Changes to an antibody Fv against a glutathione S-transferase C-terminal domain-containing protein

The target, a glutathione S-transferase C-terminal domain-containing protein from Alphaproteobacteria: KYRRQDWYPTEAPEEAAVVQWLMVAESEIARGPNDARLHDKFGYQIDVAGARAKAGRILEVLEQHLSTRDWLEVGRPTIADIACFPYVALSHEGGVSLEPYRAVRGWVDRIKALPDFTPMPAI

The starting Fv, with heavy (H:) and light (L:) chains each numbered sequentially and unprefixed residues belonging to the target: VH: QVQLQQPGAELVKPGASVKMSCKASGYISIDDAMTWVKQRPGQGLEWIGDIFLFIGFKNYNEKFKSKATLTVDTSSSTAYMQLRSLTSEDSAVYYCARSLWLFYLLEARIVYWGQGTSVTVSS VL: DIVLTQSPVSLAVSLGQRATISCRASESVSRLGYSYMYWYQQKPGQAPKLLIYRASNLQSGIPARFSGSGSRTDFTLTIHPVEADDVATYYCQQSLYFLITFGGGTKLEIK

Folding the sequences together gives this model.
Amino acid sequence: KYRRQDWYPTEAPEEAAVVQWLMVAESEIARGPNDARLHDKFGYQIDVAGARAKAGRILEVLEQHLSTRDWLEVGRPTIADIACFPYVALSHEGGVSLEPYRAVRGWVDRIKALPDFTPMPAI
Amino acid sequence: QVQLQQPGAELVKPGASVKMSCKASGYISIDDAMTWVKQRPGQGLEWIGDIFLFIGFKNYNEKFKSKATLTVDTSSSTAYMQLRSLTSEDSAVYYCARSLWLFYLLEARIVYWGQGTSVTVSS
Amino acid sequence: DIVLTQSPVSLAVSLGQRATISCRASESVSRLGYSYMYWYQQKPGQAPKLLIYRASNLQSGIPARFSGSGSRTDFTLTIHPVEADDVATYYCQQSLYFLITFGGGTKLEIK
């Protein structure tokens, strides 16, 4: 049974796994799909080919990880899923389609179905 | 500088509902959240909940889950809070505030506050 | 919920002197080297204003005479030297695991 902080596990191995994904959100996802989106949607001067290559790599890692899991860690939604979600879900705005990534698309759909999530037009 | 526009006052009847707005201007990142706080006359501050402005994810204080509903209109950068089944205990100033969520630091920092909406439940 | 207890409830301090406000948490609000404790100033009729974040970091635009210290369960806001503009109520706030609670407030007056 989860604590009141359902989104953040406090057991050491589970917490470490969640924190690693929070670091991925601020590194690989920020420099890949987010940078590509900043270039395409907002005109930032970014090496967009480099950003799209990084996006492909992190999306492949996510695809393989999620192929046997519904959530990034601990078998339930956590802040890892919420932190990684926005820029992955919007990767198409940076020219990076999610079409090849069936497990990632399923994960995006599961997050959108959460009772604490309000559907947004852009996602 | 970011500004948050709230209506100044709402006079409502017991048992009714009120929906108040908080319009954000200036730069707003996709990771930004709107935090809502209650302050009864002469009393301290009480956290109601948070909503992300672009992805609509909500984080409620359990005490307020049956009283408050948080929503967002991303096209106008406006967050809303609806309070239902109003009683005299709901007479208070309700602040919206911009929160910066820094997941890798495990921090949600309340940075900018609106000037508050004074709700008076007449009875 | 993590209960924050501020002391004193009110204090009066002479201009130029040191004001010390204490906040005690019912559980540790420190994790992995960070303390998730925040201090706010609220003047009558105004919204709160952030002074200190993560226990000891001065928010941009706040005078250096405000400082914060402490860890785990015991935290202190210090104002030195106290100026007339500092008449306000001060609140501590924690956000460990994104669940926010506030202290009851400490009213500062000039004597």

All structures and binding outcomes here are computed predictions, and none has been tested by experiment.

1. With H:p.Phe57Asn, predicted binding is greatly reduced. In the starting design, our first template, this CDR-H2 phenylalanine lies against Trp7, Ile82 and Asp116, whereas the mutant cannot be placed reliably on the target. A small polar amide is probably a poor substitute for a ring covering tryptophan and isoleucine.

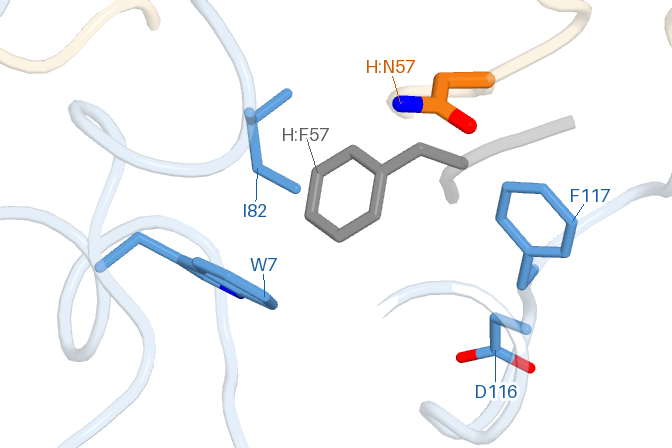
H:p.Phe57Asn near Trp7, Ile82, Asp116 and Phe117, with the old side chain gray, the new one orange and target residues blue. The close-ups each come from a single predicted structure, whose polar contacts are dashed; a bond that most other predictions lack is treated as absent in the text.

2. The mutant H:p.Ser29Pro/H:p.Asp31Leu/L:p.Leu32Asn/L:p.Tyr97Ser scores below the template. The model settles on no convincing arrangement. Of the replaced residues, only L:Tyr97 in CDR-L3 has substantial contacts, with Tyr8 and Thr10, while H:Ser29 just grazes Tyr87. Losing the ring may matter, but so may a proline constraining CDR-H1.

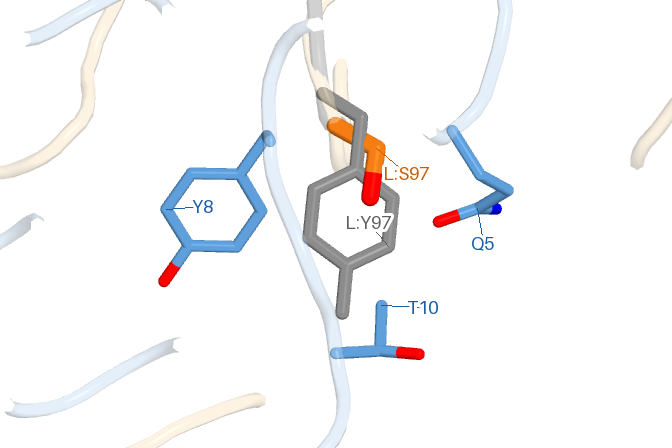
L:p.Tyr97Ser beside Gln5, Tyr8 and Thr10.

3. L:p.Tyr97Leu improves predicted binding and becomes the template. Leucine keeps the contact with Tyr8 and gives up Thr10, whose backbone now forms a hydrogen bond with L:Arg31. H:Tyr27 also reaches Phe42, and H:Phe103 reaches Ile82. A smaller side chain that is still hydrophobic may let the surrounding loops settle better.

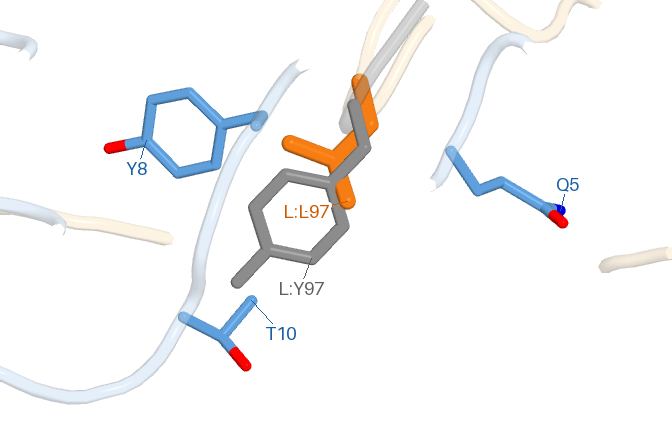
L:p.Tyr97Leu beside Gln5, Tyr8 and Thr10.

4. Predicted binding is weaker for H:p.Asp31Thr/H:p.Tyr104Phe/L:p.Leu32Asn/L:p.Leu99Asp. Locally, much looks reasonable: H:Thr31 rests on Tyr87, H:Phe104 stays against Glu26, and L:Asn32 hydrogen-bonds to Glu15 where leucine only packed. However, L:Asp99 retains little of the leucine's contact with Arg4 and Gln5, and the H:Tyr27–Phe42 and H:Phe103–Ile82 contacts disappear. The cost cannot be assigned to one change.

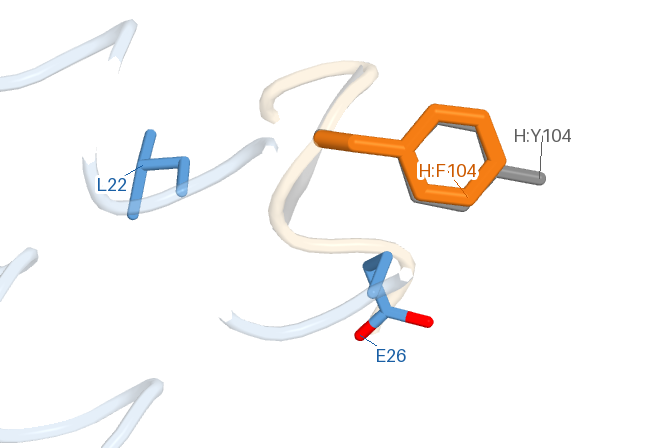
H:p.Tyr104Phe next to Leu22 and Glu26.

5. L:p.Leu99Ser leaves predicted binding essentially unchanged, and the template stays. The short serine lets go of Arg4 and Gln5, and the H:Tyr27–Phe42 and H:Phe57–Ile111 contacts also lapse. Leucine lying against these polar residues seems to contribute little.

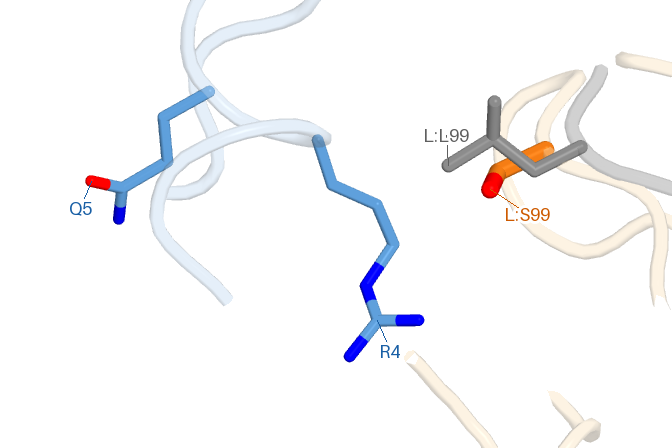
L:p.Leu99Ser near Arg4 and Gln5.

6. H:p.Ile30Asn/H:p.Tyr104Leu/H:p.Leu106Tyr/L:p.Leu99Met scores far below the template. No dependable complex emerges. Every replaced residue touches the target: H:Ile30 at Pro86, Tyr87 and Leu90, H:Tyr104 at Glu26, H:Leu106 at Tyr8, and L:Leu99 at Arg4 and Gln5. Putting an amide on the hydrophobic helical patch under H:Ile30 is a plausible cause, though it is not tested alone.

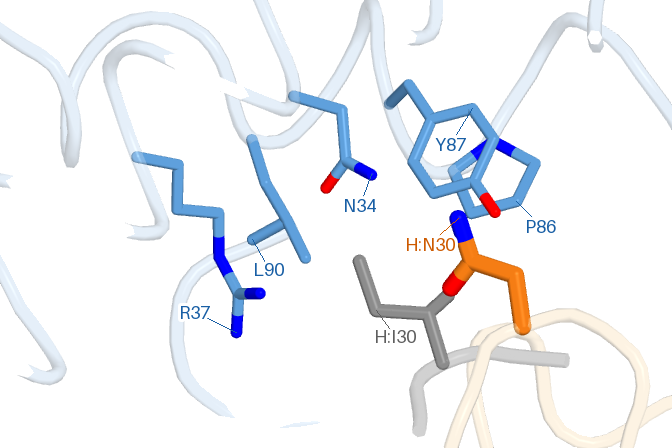
H:p.Ile30Asn, with the mutant laid onto the template's pose, among Asn34, Arg37, Pro86, Tyr87 and Leu90.

7. H:p.Ile55Asn makes the Fv much less likely to bind, by the model. The CDR-H2 isoleucine sits on Pro86, and with asparagine the docking becomes uncertain. The two side chains are similar in size, which suggests that polarity is the problem: the proline ring offers an amide no hydrogen-bonding partner.

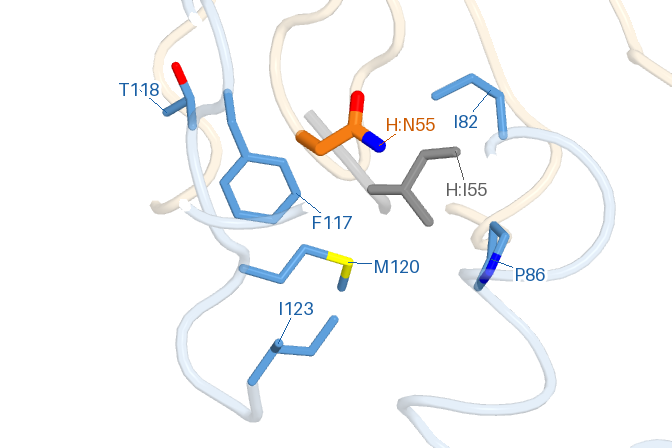
H:p.Ile55Asn amid Ile82, Pro86, Phe117, Thr118, Met120 and Ile123.

8. For H:p.Leu106Phe, predicted binding is reduced. The CDR-H3 leucine touches Tyr8, and phenylalanine keeps that contact while extending to Val19, Leu22 and Ile79. This looks like a good hydrophobic match, so the contacts do not explain the loss.

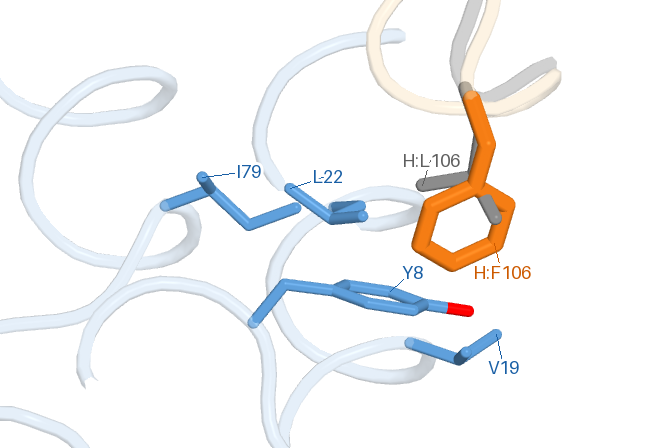
H:p.Leu106Phe with Tyr8, Val19, Leu22 and Ile79.

9. H:p.Gly56Ile scores below the template. The glycine's backbone hydrogen bond to Thr118 gives way to isoleucine packing against Leu114 and Phe117. H:Ile55 gains Ile82, but H:Phe57 loses Ile111 and Leu114, and H:Ile30 loses Leu90. Glycine probably allows a close backbone approach that a branched side chain disturbs.

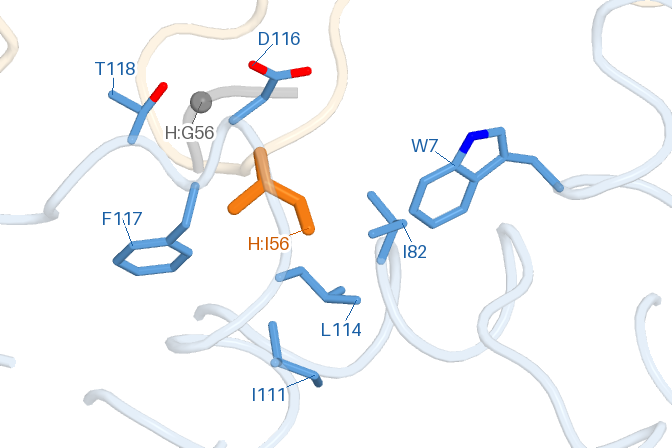
H:p.Gly56Ile, with the old binder laid onto the new pose, near Trp7, Ile82, Ile111, Leu114, Asp116, Phe117 and Thr118.

10. With H:p.Leu106Met, predicted binding is weaker. Methionine keeps Tyr8 and adds Leu22, while L:Arg31 loses its hydrogen bond to the Thr10 backbone. As with phenylalanine, reaching more of the target does not help. Leucine's compact shape may simply fit this spot better.

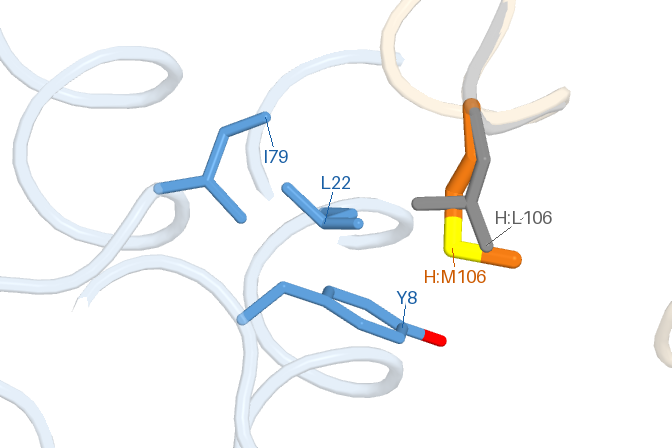
H:p.Leu106Met with Tyr8, Leu22 and Ile79.

11. Predicted binding is sharply reduced by H:p.Ser29Leu/H:p.Tyr104Leu/L:p.Arg31Lys/L:p.Leu97Phe. In CDR-L1, lysine preserves the salt bridge to Glu15 but loses the arginine's packing on Tyr8 and Thr10 and its hydrogen bond to the Thr10 backbone. L:Phe97 touches both Tyr8 and Thr10, as the original tyrosine did. H:Leu104 spreads from Glu26 onto Leu22 and Met23, and H:Leu29 stays clear of the target. Elsewhere, H:Lys58 gains a backbone hydrogen bond with Asp116, while the H:Tyr27–Phe42 and H:Phe57–Leu114 contacts go. Losing the guanidinium and restoring a ring at L:97 are both suspects, but neither is isolated.

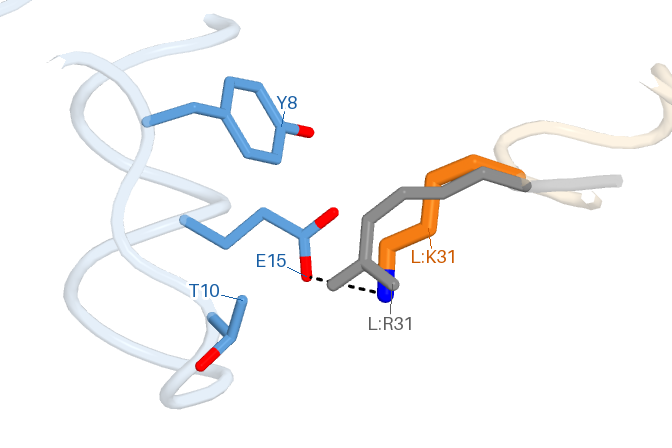
L:p.Arg31Lys facing Tyr8, Thr10 and Glu15.

12. The mutant H:p.Ile30Pro/H:p.Phe103Lys/L:p.Arg31Leu/L:p.Leu97Ile is less likely to bind, by the model. H:Pro30 keeps Tyr87 and Leu90 but not Pro86. H:Lys103 abandons the phenylalanine's patch of Leu22, Ile82 and Ala83 and only brushes Glu26. L:Leu31 retains Tyr8 without either polar interaction of the arginine, and L:Ile97 touches Arg4 as well as Tyr8. The Fv shifts, bringing L:Leu32 onto Val19 and L:Phe98 onto Ile82, while H:Leu106 leaves Tyr8 and H:Phe57 leaves Ile111 and Leu114. The losses are too widespread to blame on a single change.

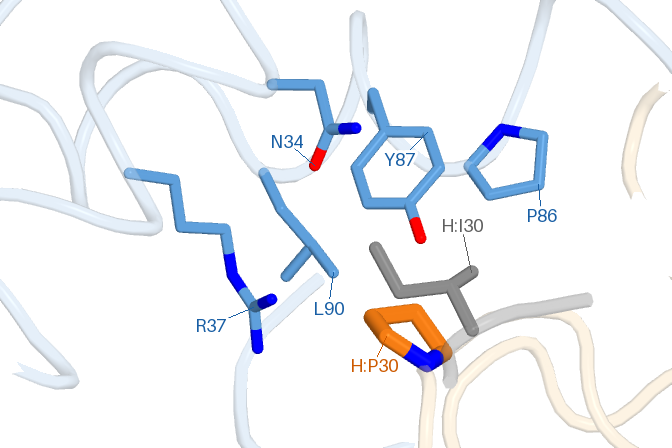
H:p.Ile30Pro among Asn34, Arg37, Pro86, Tyr87 and Leu90.

13. H:p.Ile28Thr/H:p.Phe54Val/H:p.Phe103His/H:p.Tyr104Arg scores above the template and replaces it. Where tyrosine only leaned on Glu26, H:Arg104 forms a salt bridge with it and also lies along Leu22. H:His103 withdraws from the hydrophobic patch and hardly meets Glu26, but H:Leu105 takes up Ile82. H:Thr28 makes no lasting contact, and H:Val54 only skims Leu90, Met120 and Ile123. H:Ile55 gains Ile123 and H:Lys58 makes a backbone hydrogen bond with Asp116, while H:Phe57 loses Ile111 and Leu114 and L:Arg31 loses its bond to Thr10. The charge pair is an attractive explanation, though this mutant alone cannot establish it.

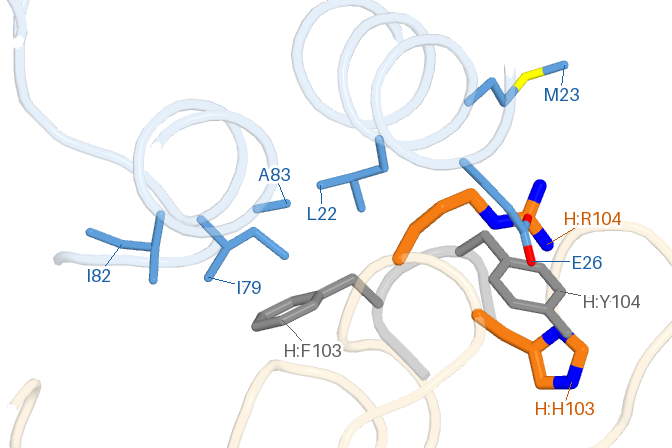
H:p.Phe103His/H:p.Tyr104Arg against Leu22, Met23, Glu26, Ile79, Ile82 and Ala83.

14. With H:p.Ile55Phe, predicted binding is stronger, and this mutant becomes the template. Isoleucine contacts Pro86, Phe117 and Ile123, whereas phenylalanine keeps Pro86 and turns to Ile82 and Phe85. Taken with the asparagine result, this suggests a site that needs a nonpolar side chain and has room for an aromatic ring against the helix.

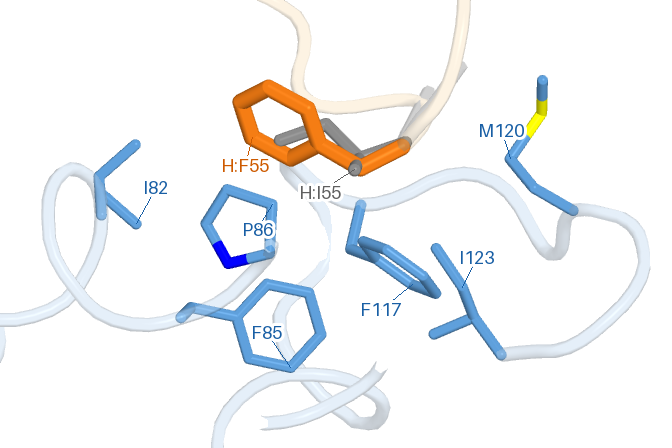
H:p.Ile55Phe amid Ile82, Phe85, Pro86, Phe117, Met120 and Ile123.

15. H:p.Arg104Tyr greatly reduces predicted binding. Tyrosine still touches Met23 and Glu26, but the salt bridge and the Leu22 contact are gone, and neighboring H:Leu105 comes off Ile79, Ile82 and Ala83. New contacts from H:His103 to Ala83 and L:Leu99 to Arg4, and a hydrogen bond from the H:Gly56 backbone to Thr118, do not compensate. This single reversion shows that the arginine matters in the present template, probably both by pairing with Glu26 and by helping position CDR-H3.

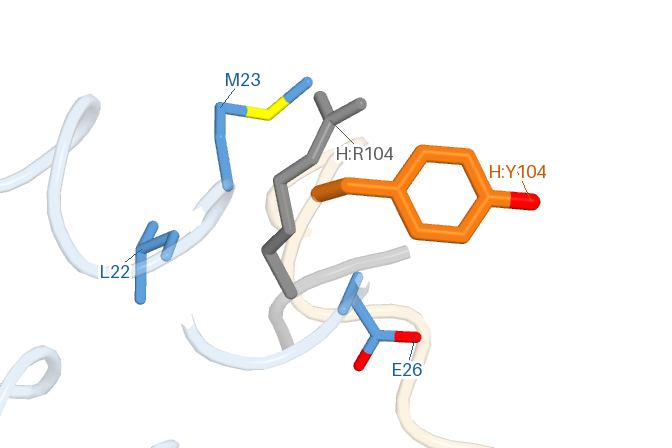
H:p.Arg104Tyr next to Leu22, Met23 and Glu26.

The best design is mutant 14, which carries H:p.Ile28Thr/H:p.Phe54Val/H:p.Ile55Phe/H:p.Phe103His/H:p.Tyr104Arg/L:p.Tyr97Leu. Its interface is modelled with confidence, and its predicted binding is far stronger than that of the starting Fv.

Final sequence: VH: QVQLQQPGAELVKPGASVKMSCKASGYTSIDDAMTWVKQRPGQGLEWIGDIFLVFGFKNYNEKFKSKATLTVDTSSSTAYMQLRSLTSEDSAVYYCARSLWLHRLLEARIVYWGQGTSVTVSS VL: DIVLTQSPVSLAVSLGQRATISCRASESVSRLGYSYMYWYQQKPGQAPKLLIYRASNLQSGIPARFSGSGSRTDFTLTIHPVEADDVATYYCQQSLLFLITFGGGTKLEIK

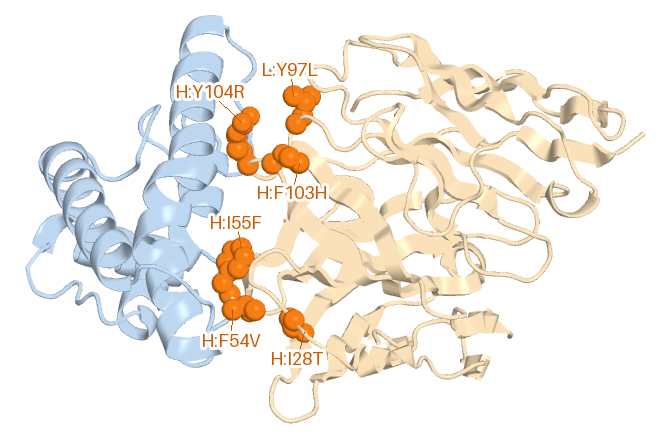
The whole final complex, with the target pale blue, the binder pale orange and side chains that differ from the start as orange spheres.

For this target, the predictions favor hydrophobic cover of the helical surface from Ile79 to Leu90. The clearest evidence is in CDR-H2, with phenylalanine at H:55 against Ile82, Phe85 and Pro86, and at H:57 against Trp7 and Ile82. Glycine is favored between them, and the backbones of H:Gly56 and H:Lys58 hydrogen-bond to the target loop at Thr118 and Asp116. H:Ile30 and H:Leu105 extend the nonpolar cover, although neither is changed on its own.

The predictions also favor positive charge opposite the exposed glutamates. Arginine at H:104 pairs with Glu26 while lying along Leu22 and Met23. L:Arg31 pairs with Glu15, but the case for it rests on mutants with several changes. Around Tyr8, leucine is preferred to tyrosine at L:97 and to phenylalanine or methionine at H:106, while L:99 tolerates serine.

The changes to avoid, by the model, are asparagine at H:55 or H:57, a bulky branched residue at H:56, and trading the H:104 arginine back for tyrosine. A side chain that touches more of this target does not necessarily improve predicted binding.